# Mutating an antibody Fv against a bacterial iron-sulfur cluster assembly accessory protein

The starting design is an antibody Fv modelled on a bacterial iron-sulfur cluster assembly accessory protein. All structures and binding outcomes here come from computation, not experiment.

Target sequence: MPVTLTETAASEVKRILGEQSVPDGTVLRVGVKGGGCSGFSYDLNFDSETSEKDRVTDFFGVKLAIEKKFDPYLDGTVIDFVTNDLGQRGFKFTNPNVVKSCGCGSSFSV

Starting Fv: VH: QVQLQESGPGLVAPSQSLSITCTVSGFSLTSYLVNWVRQPPGKGLEWLGMIFGLGYTLYNSALKSRLSISKDNSKSQVFLKMNSLHTDDTARYYCARLEGRYLAYWGQGTTVTVSS VL: DIVLTQSPASLSASVGETVTITCRASGNIDKNLAWYQQKQGKSPQLLVYYASNLADGVPSRFSGSGSGTQYSLKINSLQPDDFGSYYCQHHDLFSFTFGGGTKLEIK

Folding the sequences together gives this model.
Amino acid sequence: MPVTLTETAASEVKRILGEQSVPDGTVLRVGVKGGGCSGFSYDLNFDSETSEKDRVTDFFGVKLAIEKKFDPYLDGTVIDFVTNDLGQRGFKFTNPNVVKSCGCGSSFSV
Amino acid sequence: QVQLQESGPGLVAPSQSLSITCTVSGFSLTSYLVNWVRQPPGKGLEWLGMIFGLGYTLYNSALKSRLSISKDNSKSQVFLKMNSLHTDDTARYYCARLEGRYLAYWGQGTTVTVSS
Amino acid sequence: DIVLTQSPASLSASVGETVTITCRASGNIDKNLAWYQQKQGKSPQLLVYYASNLADGVPSRFSGSGSGTQYSLKINSLQPDDFGSYYCQHHDLFSFTFGGGTKLEIK
């Protein structure tokens, strides 16, 4: 199961992109970096370029790019946009490979 | 209680293939990553590779062309295969469970000697 | 790929002494470093994770420290059970490596 972006998350991405002057073809790039309370965390960036190393998928008009090497860490992850327990809105990651998370959903351990 | 146990052939001839089984208990292979590490006699630890809960694998780049890691979730077994053996592949082979970025649970290891 | 260089390669010390073992990384590893103890004929055992956190059951005379590229394991008041080999280890996403080891011997 690849990484997926919910309609709510895609709407928020489109809202952010509409506030910025971005090149045509700008993608939402999803990756993994070291850090966070569980050892790894998600990395969301906008990128103007992709290559054959990327898997690019369209979700509700948002192009999502993931470098294929991250498949072991990210496969099956759902990216949503939700209100947290403190009333703050943000992106939430649900990953079936996670053994534990630190409650915010932005970091994980495998 | 978490346990890992390696089972291997003991003695193998050069140019042949090595097959080692790691049998685990106390956890599911769908939820945790298992790593293979080897240690030649009198030498240090060398990471060989890992297998993810969904079956993805990563390998030590120097050995990748000769390694294959697989598993059977229903039998709680992880398999290491290494082709084209050399005498330098003589080592104690361990399986270990990853916790975050670290190996908290280790098997006792099994010694494999590659000799004619 | 990250290379970990441990020093010294071997070390002799007496019971009751304090020793420090070092591990240098070829690039910034952001405290993603662990220490393992391996007693003769036994499997490695995790001592320290994330540079300074003691694993469960590890005596407080062990301490880890460091950041960036420089890391240390300190053993206060050596006990007879502390002699053996020590390894540092790094894992980040696609990199997994051990240091060359430090053998700690009784003087």

Heavy- and light-chain residues carry the prefixes H: and L:, and unprefixed residues are the target's. Numbering is sequential along each chain.

The Fv sits against a short target helix, K69 to Y73. From CDR-H2, H:F52 rests on P72 and Y73, H:Y56 lies across D71, P72 and D75, and H:L54 reaches N97. From CDR-L3, L:F94 covers K69, F70 and Y73, while L:L93 touches V32, F40 and Y73. H:R101 of CDR-H3 meets G34, G39 and F40, and in CDR-H1, H:Y32 and H:L33 contact V99 and V110, respectively. Each step is compared with the baseline, the best design up to that point.

## Step 1: H:S31T + H:Y56I

With H:S31T + H:Y56I, predicted affinity is much lower. H:S31 only grazed V99, whereas H:Y56 covered D71 and P72 and hydrogen-bonded to D75, a bond isoleucine's side chain cannot make. The variant has no reliable pose, and neither mutation can be blamed alone.

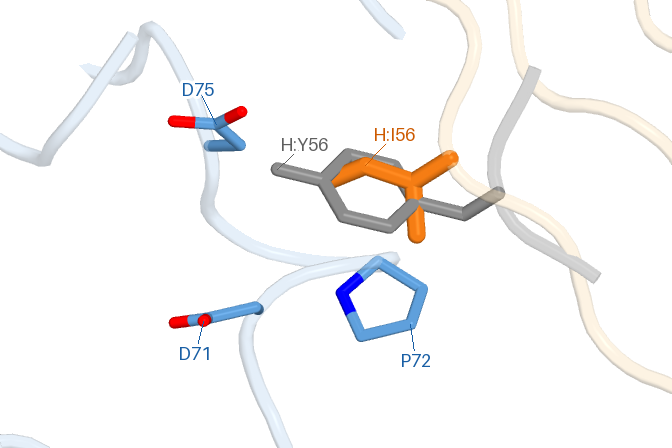
H:Y56I beside D71, P72 and D75, with the old side chain gray, the new one orange and target residues blue. These views use one predicted model apiece and draw its polar contacts as dashes; the description keeps to bonds found in a majority of the models.

## Step 2: H:Y56R

H:Y56R is predicted to be beneficial and enters the baseline. Arginine keeps tyrosine's packing but replaces one hydrogen bond with salt bridges to both D71 and D75. A long, positive side chain appears to suit this acidic pair. Nearby, H:L54 moves from N97 to P96.

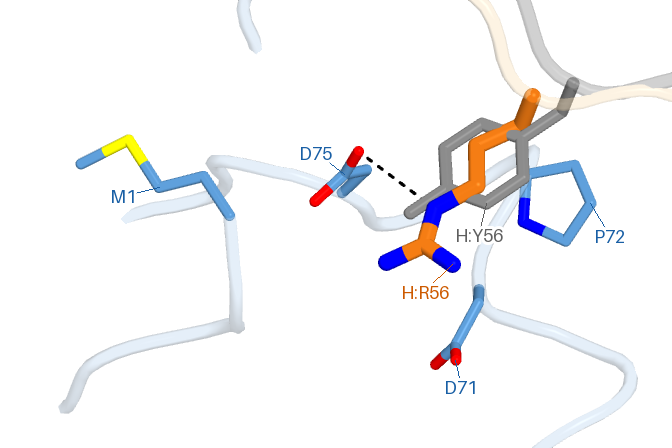
H:Y56R with M1, D71, P72 and D75.

## Step 3: L:L93M + L:F94Y

Predicted affinity is lower for L:L93M + L:F94Y. Methionine adds contact with F70 but loses the backbone hydrogen bond to Y73, which now bonds to L:H91. Tyrosine keeps only K69, perhaps because its hydroxyl fits poorly against the rings of F70 and Y73.

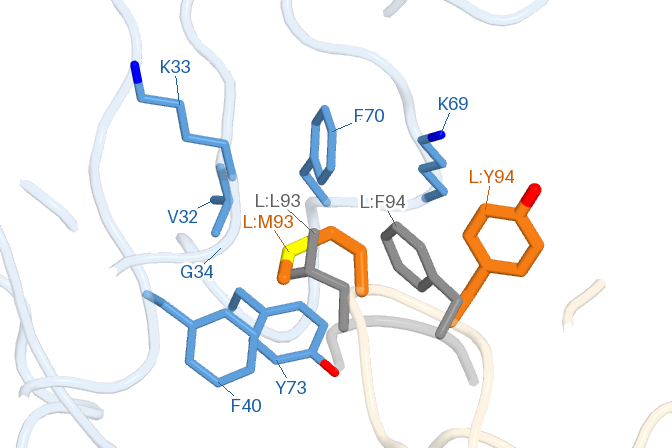
L:L93M + L:F94Y among V32, F40, K69, F70 and Y73.

## Step 4: H:L54S + L:F94L

The pair H:L54S + L:F94L is predicted to be deleterious. Serine exchanges leucine's packing on D75 and P96 for a hydrogen bond to N97, and L:L94 holds K69 and F70 but misses Y73. Both side chains shrink, so either may give up useful nonpolar contact.

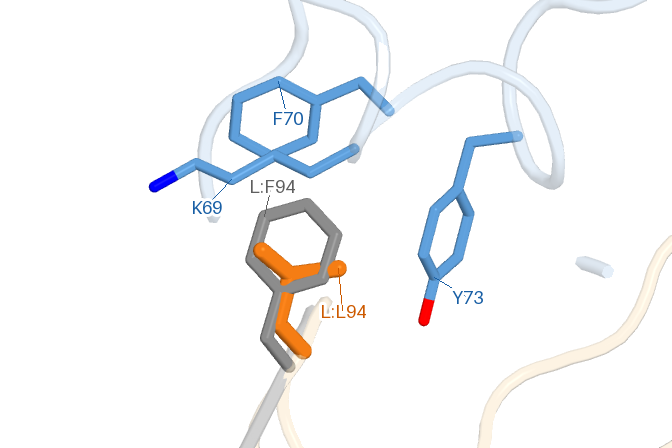
L:F94L beside K69, F70 and Y73.

## Step 5: H:R101T + L:F94Y

H:R101T + L:F94Y gives lower predicted affinity. The arginine lay against F40 and hydrogen-bonded to the backbone of G39, and threonine may be too short to do so. With no dependable pose, its effect cannot be separated from that of the tyrosine in CDR-L3.

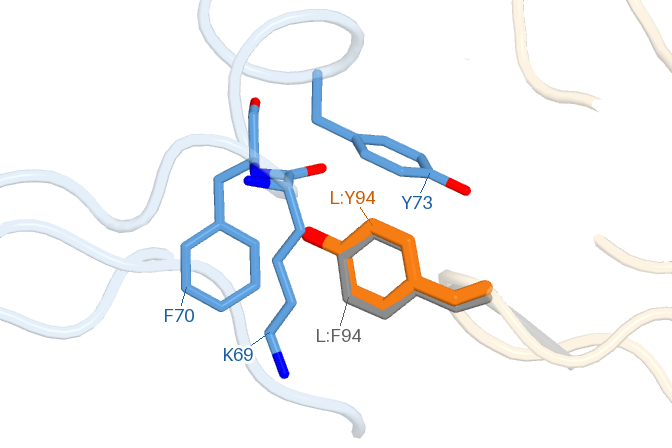
L:F94Y with K69, F70 and Y73.

## Step 6: L:H91K

L:H91K is predicted to be neutral, and the baseline stands. Histidine only brushed F40 and Y73, while lysine hydrogen-bonds to Y73. That gain may be offset elsewhere: H:R101 and L:L93 both leave F40, and H:L33 leaves V110.

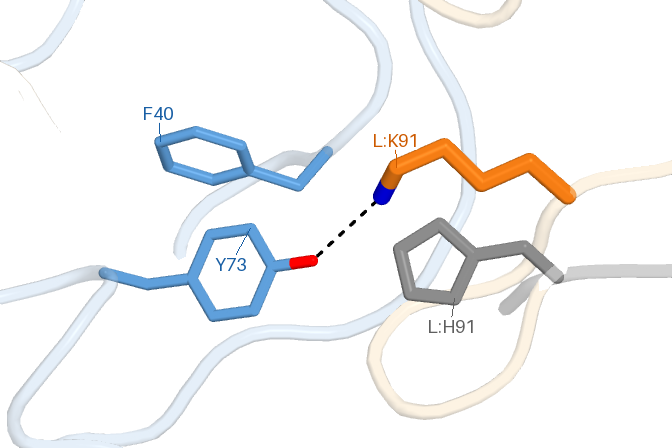
L:H91K near F40 and Y73.

## Step 7: H:G53V + H:R101E

Predicted affinity is higher with H:G53V + H:R101E, and both are carried forward. Where glycine hardly reached N97, valine packs against P96 and N97 and makes a backbone hydrogen bond to N97. H:F52 also gains N97, although L:F94 loses Y73.

Glutamate stays on G39 and F40 without arginine's hydrogen bond, so a positive charge seems unnecessary here. Filling the space beside P96 plausibly helps, but the mutations are not tested separately.

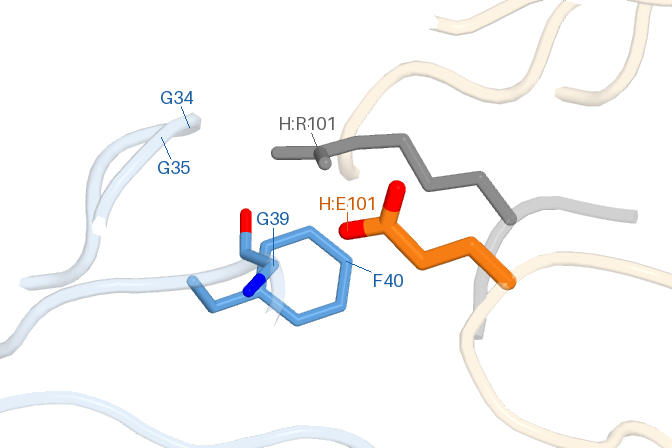
H:R101E with G34, G35, G39 and F40.

## Step 8: H:E99F + H:A104S

For H:E99F + H:A104S, predicted affinity is much higher, making this the new baseline. H:E99 scarcely touched V110, whereas phenylalanine lies against V99 and K100, whose aliphatic carbons suit a ring. H:E101 moves from G39 to S109 and forms two hydrogen bonds with the backbone of V110, one through its own backbone.

H:104 has no lasting target contact before or after. The phenylalanine is thus the likelier cause, though serine could act indirectly on the loop.

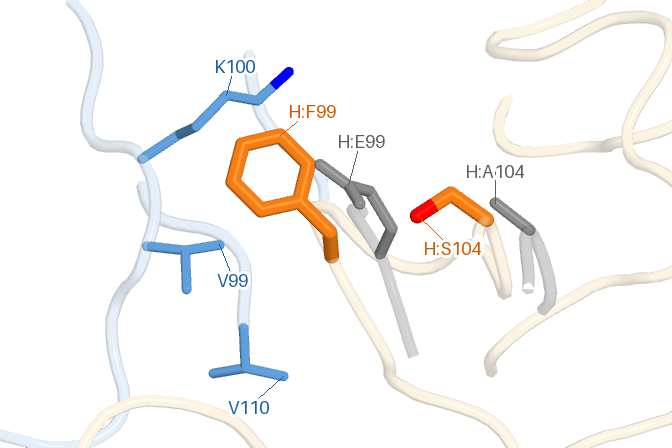
H:E99F + H:A104S with V99, K100 and V110.

## Step 9: H:S31R + H:F52D

H:S31R + H:F52D is predicted to be strongly deleterious, and no trustworthy pose emerges. H:S31 was peripheral, but H:F52 covered P72, Y73 and N97. Replacing that ring with a short, charged group is the more obvious liability, although the arginine may contribute.

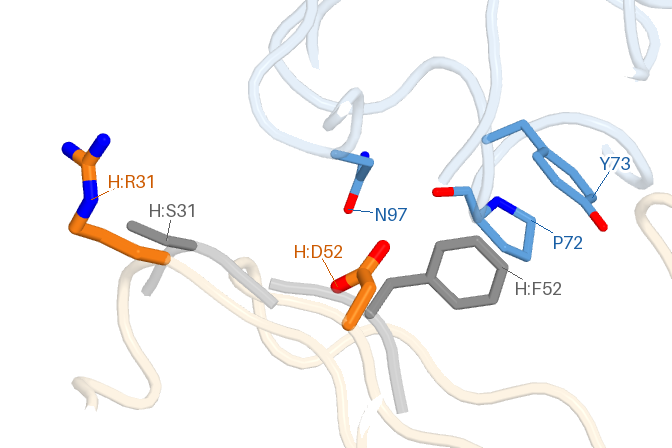
H:F52D + H:S31R laid onto the earlier design's pose, with P72, Y73 and N97.

## Step 10: H:R56G + H:F99D

Combining H:R56G + H:F99D leaves predicted affinity far lower. Glycine forfeits both salt bridges and barely reaches P72, while aspartate loses the packing on V99 and K100. The pose shifts, and H:L33, H:L98 and H:G100 all release V110. Two separate anchors go at once, so their shares are unknown.

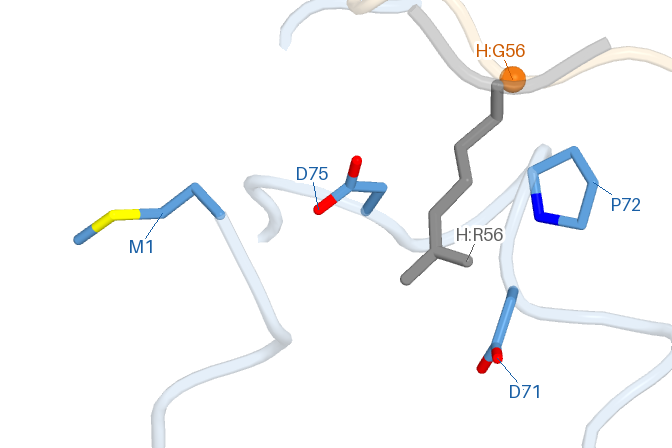
H:R56G beside D71, P72 and D75.

## Step 11: H:F52L + H:E101S

Predicted affinity is much lower with H:F52L + H:E101S. Leucine retains N97 but loses P72 and Y73, suggesting that hydrophobicity alone may not replace the ring. Serine gives up F40, S109 and both bonds to V110, and merely skims G39. The Fv shifts, bringing L:N32 and L:Y50 onto G35 and G36.

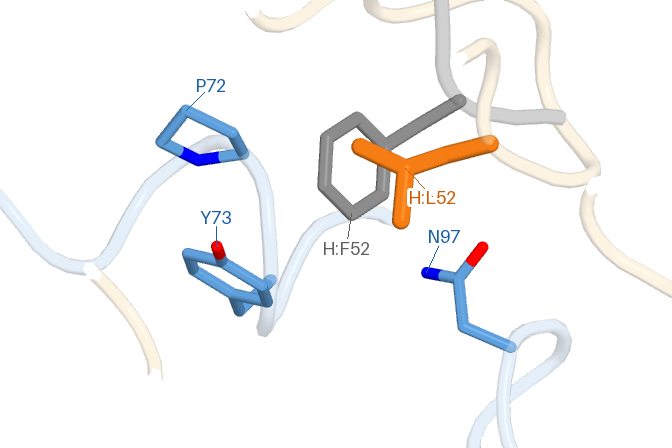
H:F52L with P72, Y73 and N97.

## Step 12: H:R56Y + H:E101Y

A strongly deleterious effect is predicted for H:R56Y + H:E101Y. The reversion trades two salt bridges for one hydrogen bond to D75, undoing step 2. H:Y101 rests on G39 and F40 but lacks glutamate's contacts with S109 and V110. Further off, H:L33 and H:F52 lose N97, and H:V53 loses P96.

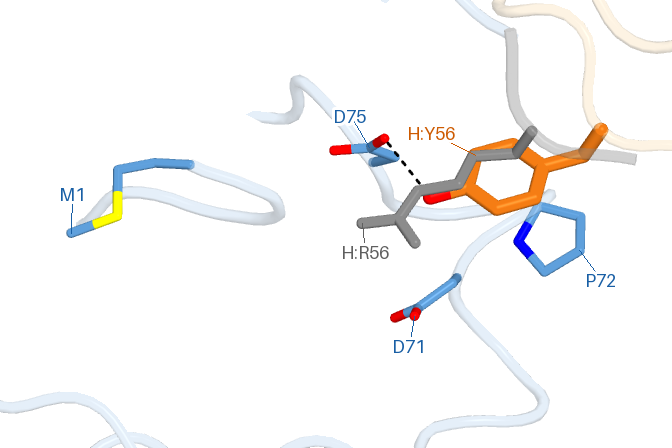
H:R56Y near D71, P72 and D75.

## Step 13: H:L54N

H:L54N alone gives much lower predicted affinity. Leucine packed against D75 and P96, and the similarly sized but polar asparagine yields no reliable pose. Together with the serine of step 4, this suggests that the position needs a nonpolar side chain.

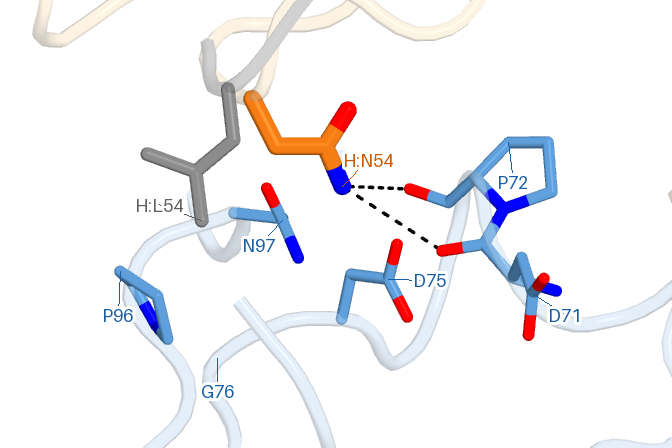
H:L54N among D71, P72, D75, G76, P96 and N97.

## Step 14: H:G100W + L:D30Q

The variant H:G100W + L:D30Q is predicted to be strongly deleterious. Glycine's backbone hydrogen-bonded to that of V110. Tryptophan instead packs on S38, and H:L33 and H:L98 also lose V110, suggesting that its bulk disrupts this region. L:D30Q removes only a glancing contact with G35.

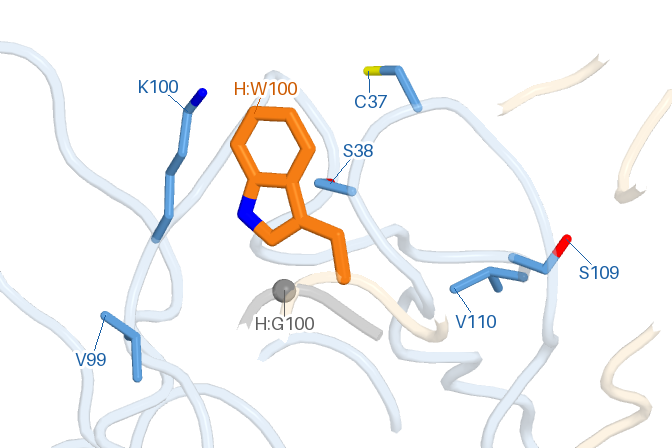
H:G100W with C37, S38, V99, K100, S109 and V110.

## Step 15: H:G100S

With H:G100S, predicted affinity is essentially unchanged, and glycine is retained. Serine preserves the backbone bond to V110 and adds a hydrogen bond to S109 without evident benefit. The position apparently accepts a small side chain.

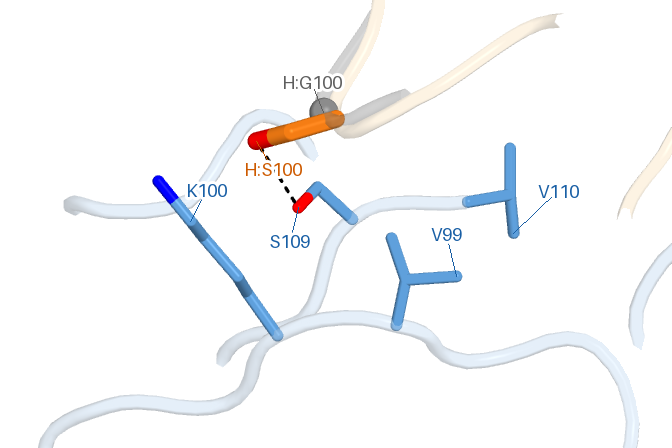
H:G100S beside V99, K100, S109 and V110.

## Step 16: L:N32R + L:H91F

L:N32R + L:H91F results in lower predicted affinity. Arginine reaches G34, where asparagine only grazed G39. In this baseline L:H91 packs on F40 and hydrogen-bonds to Y73, whereas phenylalanine cannot make that bond and only brushes Y73. L:F94 regains Y73, but H:F99 loses K100. The lost bond may matter, though neither mutation is isolated.

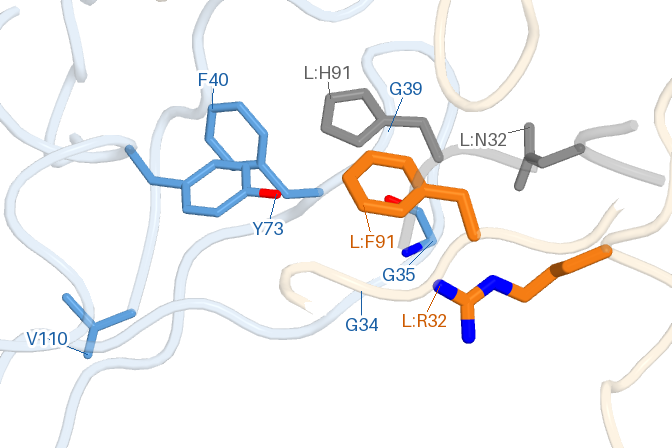
L:H91F + L:N32R with G34, G35, G39, F40 and Y73.

## The final design and what the target favors

The best design is that of step 8, carrying H:G53V + H:Y56R + H:E99F + H:R101E + H:A104S. Its predicted affinity is much higher than the start's, and its interface is modelled with confidence.

Final Fv: VH: QVQLQESGPGLVAPSQSLSITCTVSGFSLTSYLVNWVRQPPGKGLEWLGMIFVLGRTLYNSALKSRLSISKDNSKSQVFLKMNSLHTDDTARYYCARLFGEYLSYWGQGTTVTVSS VL: DIVLTQSPASLSASVGETVTITCRASGNIDKNLAWYQQKQGKSPQLLVYYASNLADGVPSRFSGSGSGTQYSLKINSLQPDDFGSYYCQHHDLFSFTFGGGTKLEIK

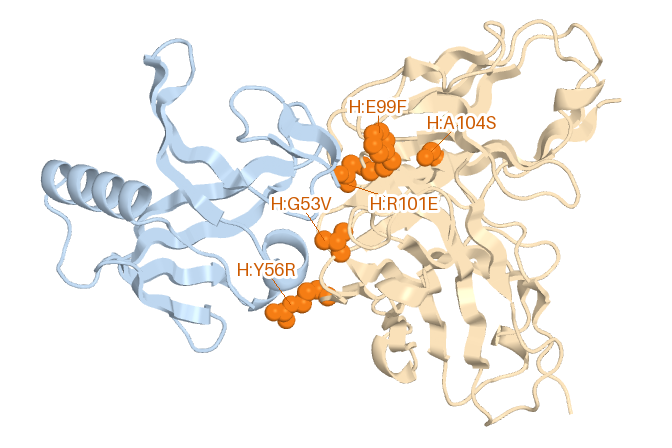
The final complex, with the target pale blue, the binder pale orange and side chains that differ from the start as orange spheres.

Around the helix, the predictions favor arginine at H:56 for D71 and D75, and phenylalanine at H:52 for P72 and Y73. L:L93 and L:F94 supply nonpolar cover from V32 and F40 to K69 and F70, while L:91 appears to suit a side chain able to hydrogen-bond to Y73. Beside P96, they favor valine at H:53 and leucine at H:54. Along the target's C-terminal stretch, they favor phenylalanine at H:99 against V99 and K100, a small residue at H:100, and glutamate at H:101, the last two bonding to the backbone of V110.

The changes to avoid are polar residues at H:54, loss of the charge at H:56 or the rings at H:52 and H:99, bulk at H:100, and replacement of L:F94 or H:E101. Only the preferences at H:54 and H:56 and the tolerance at H:100 and L:91 are tested by single mutations; the rest are inferred from pairs.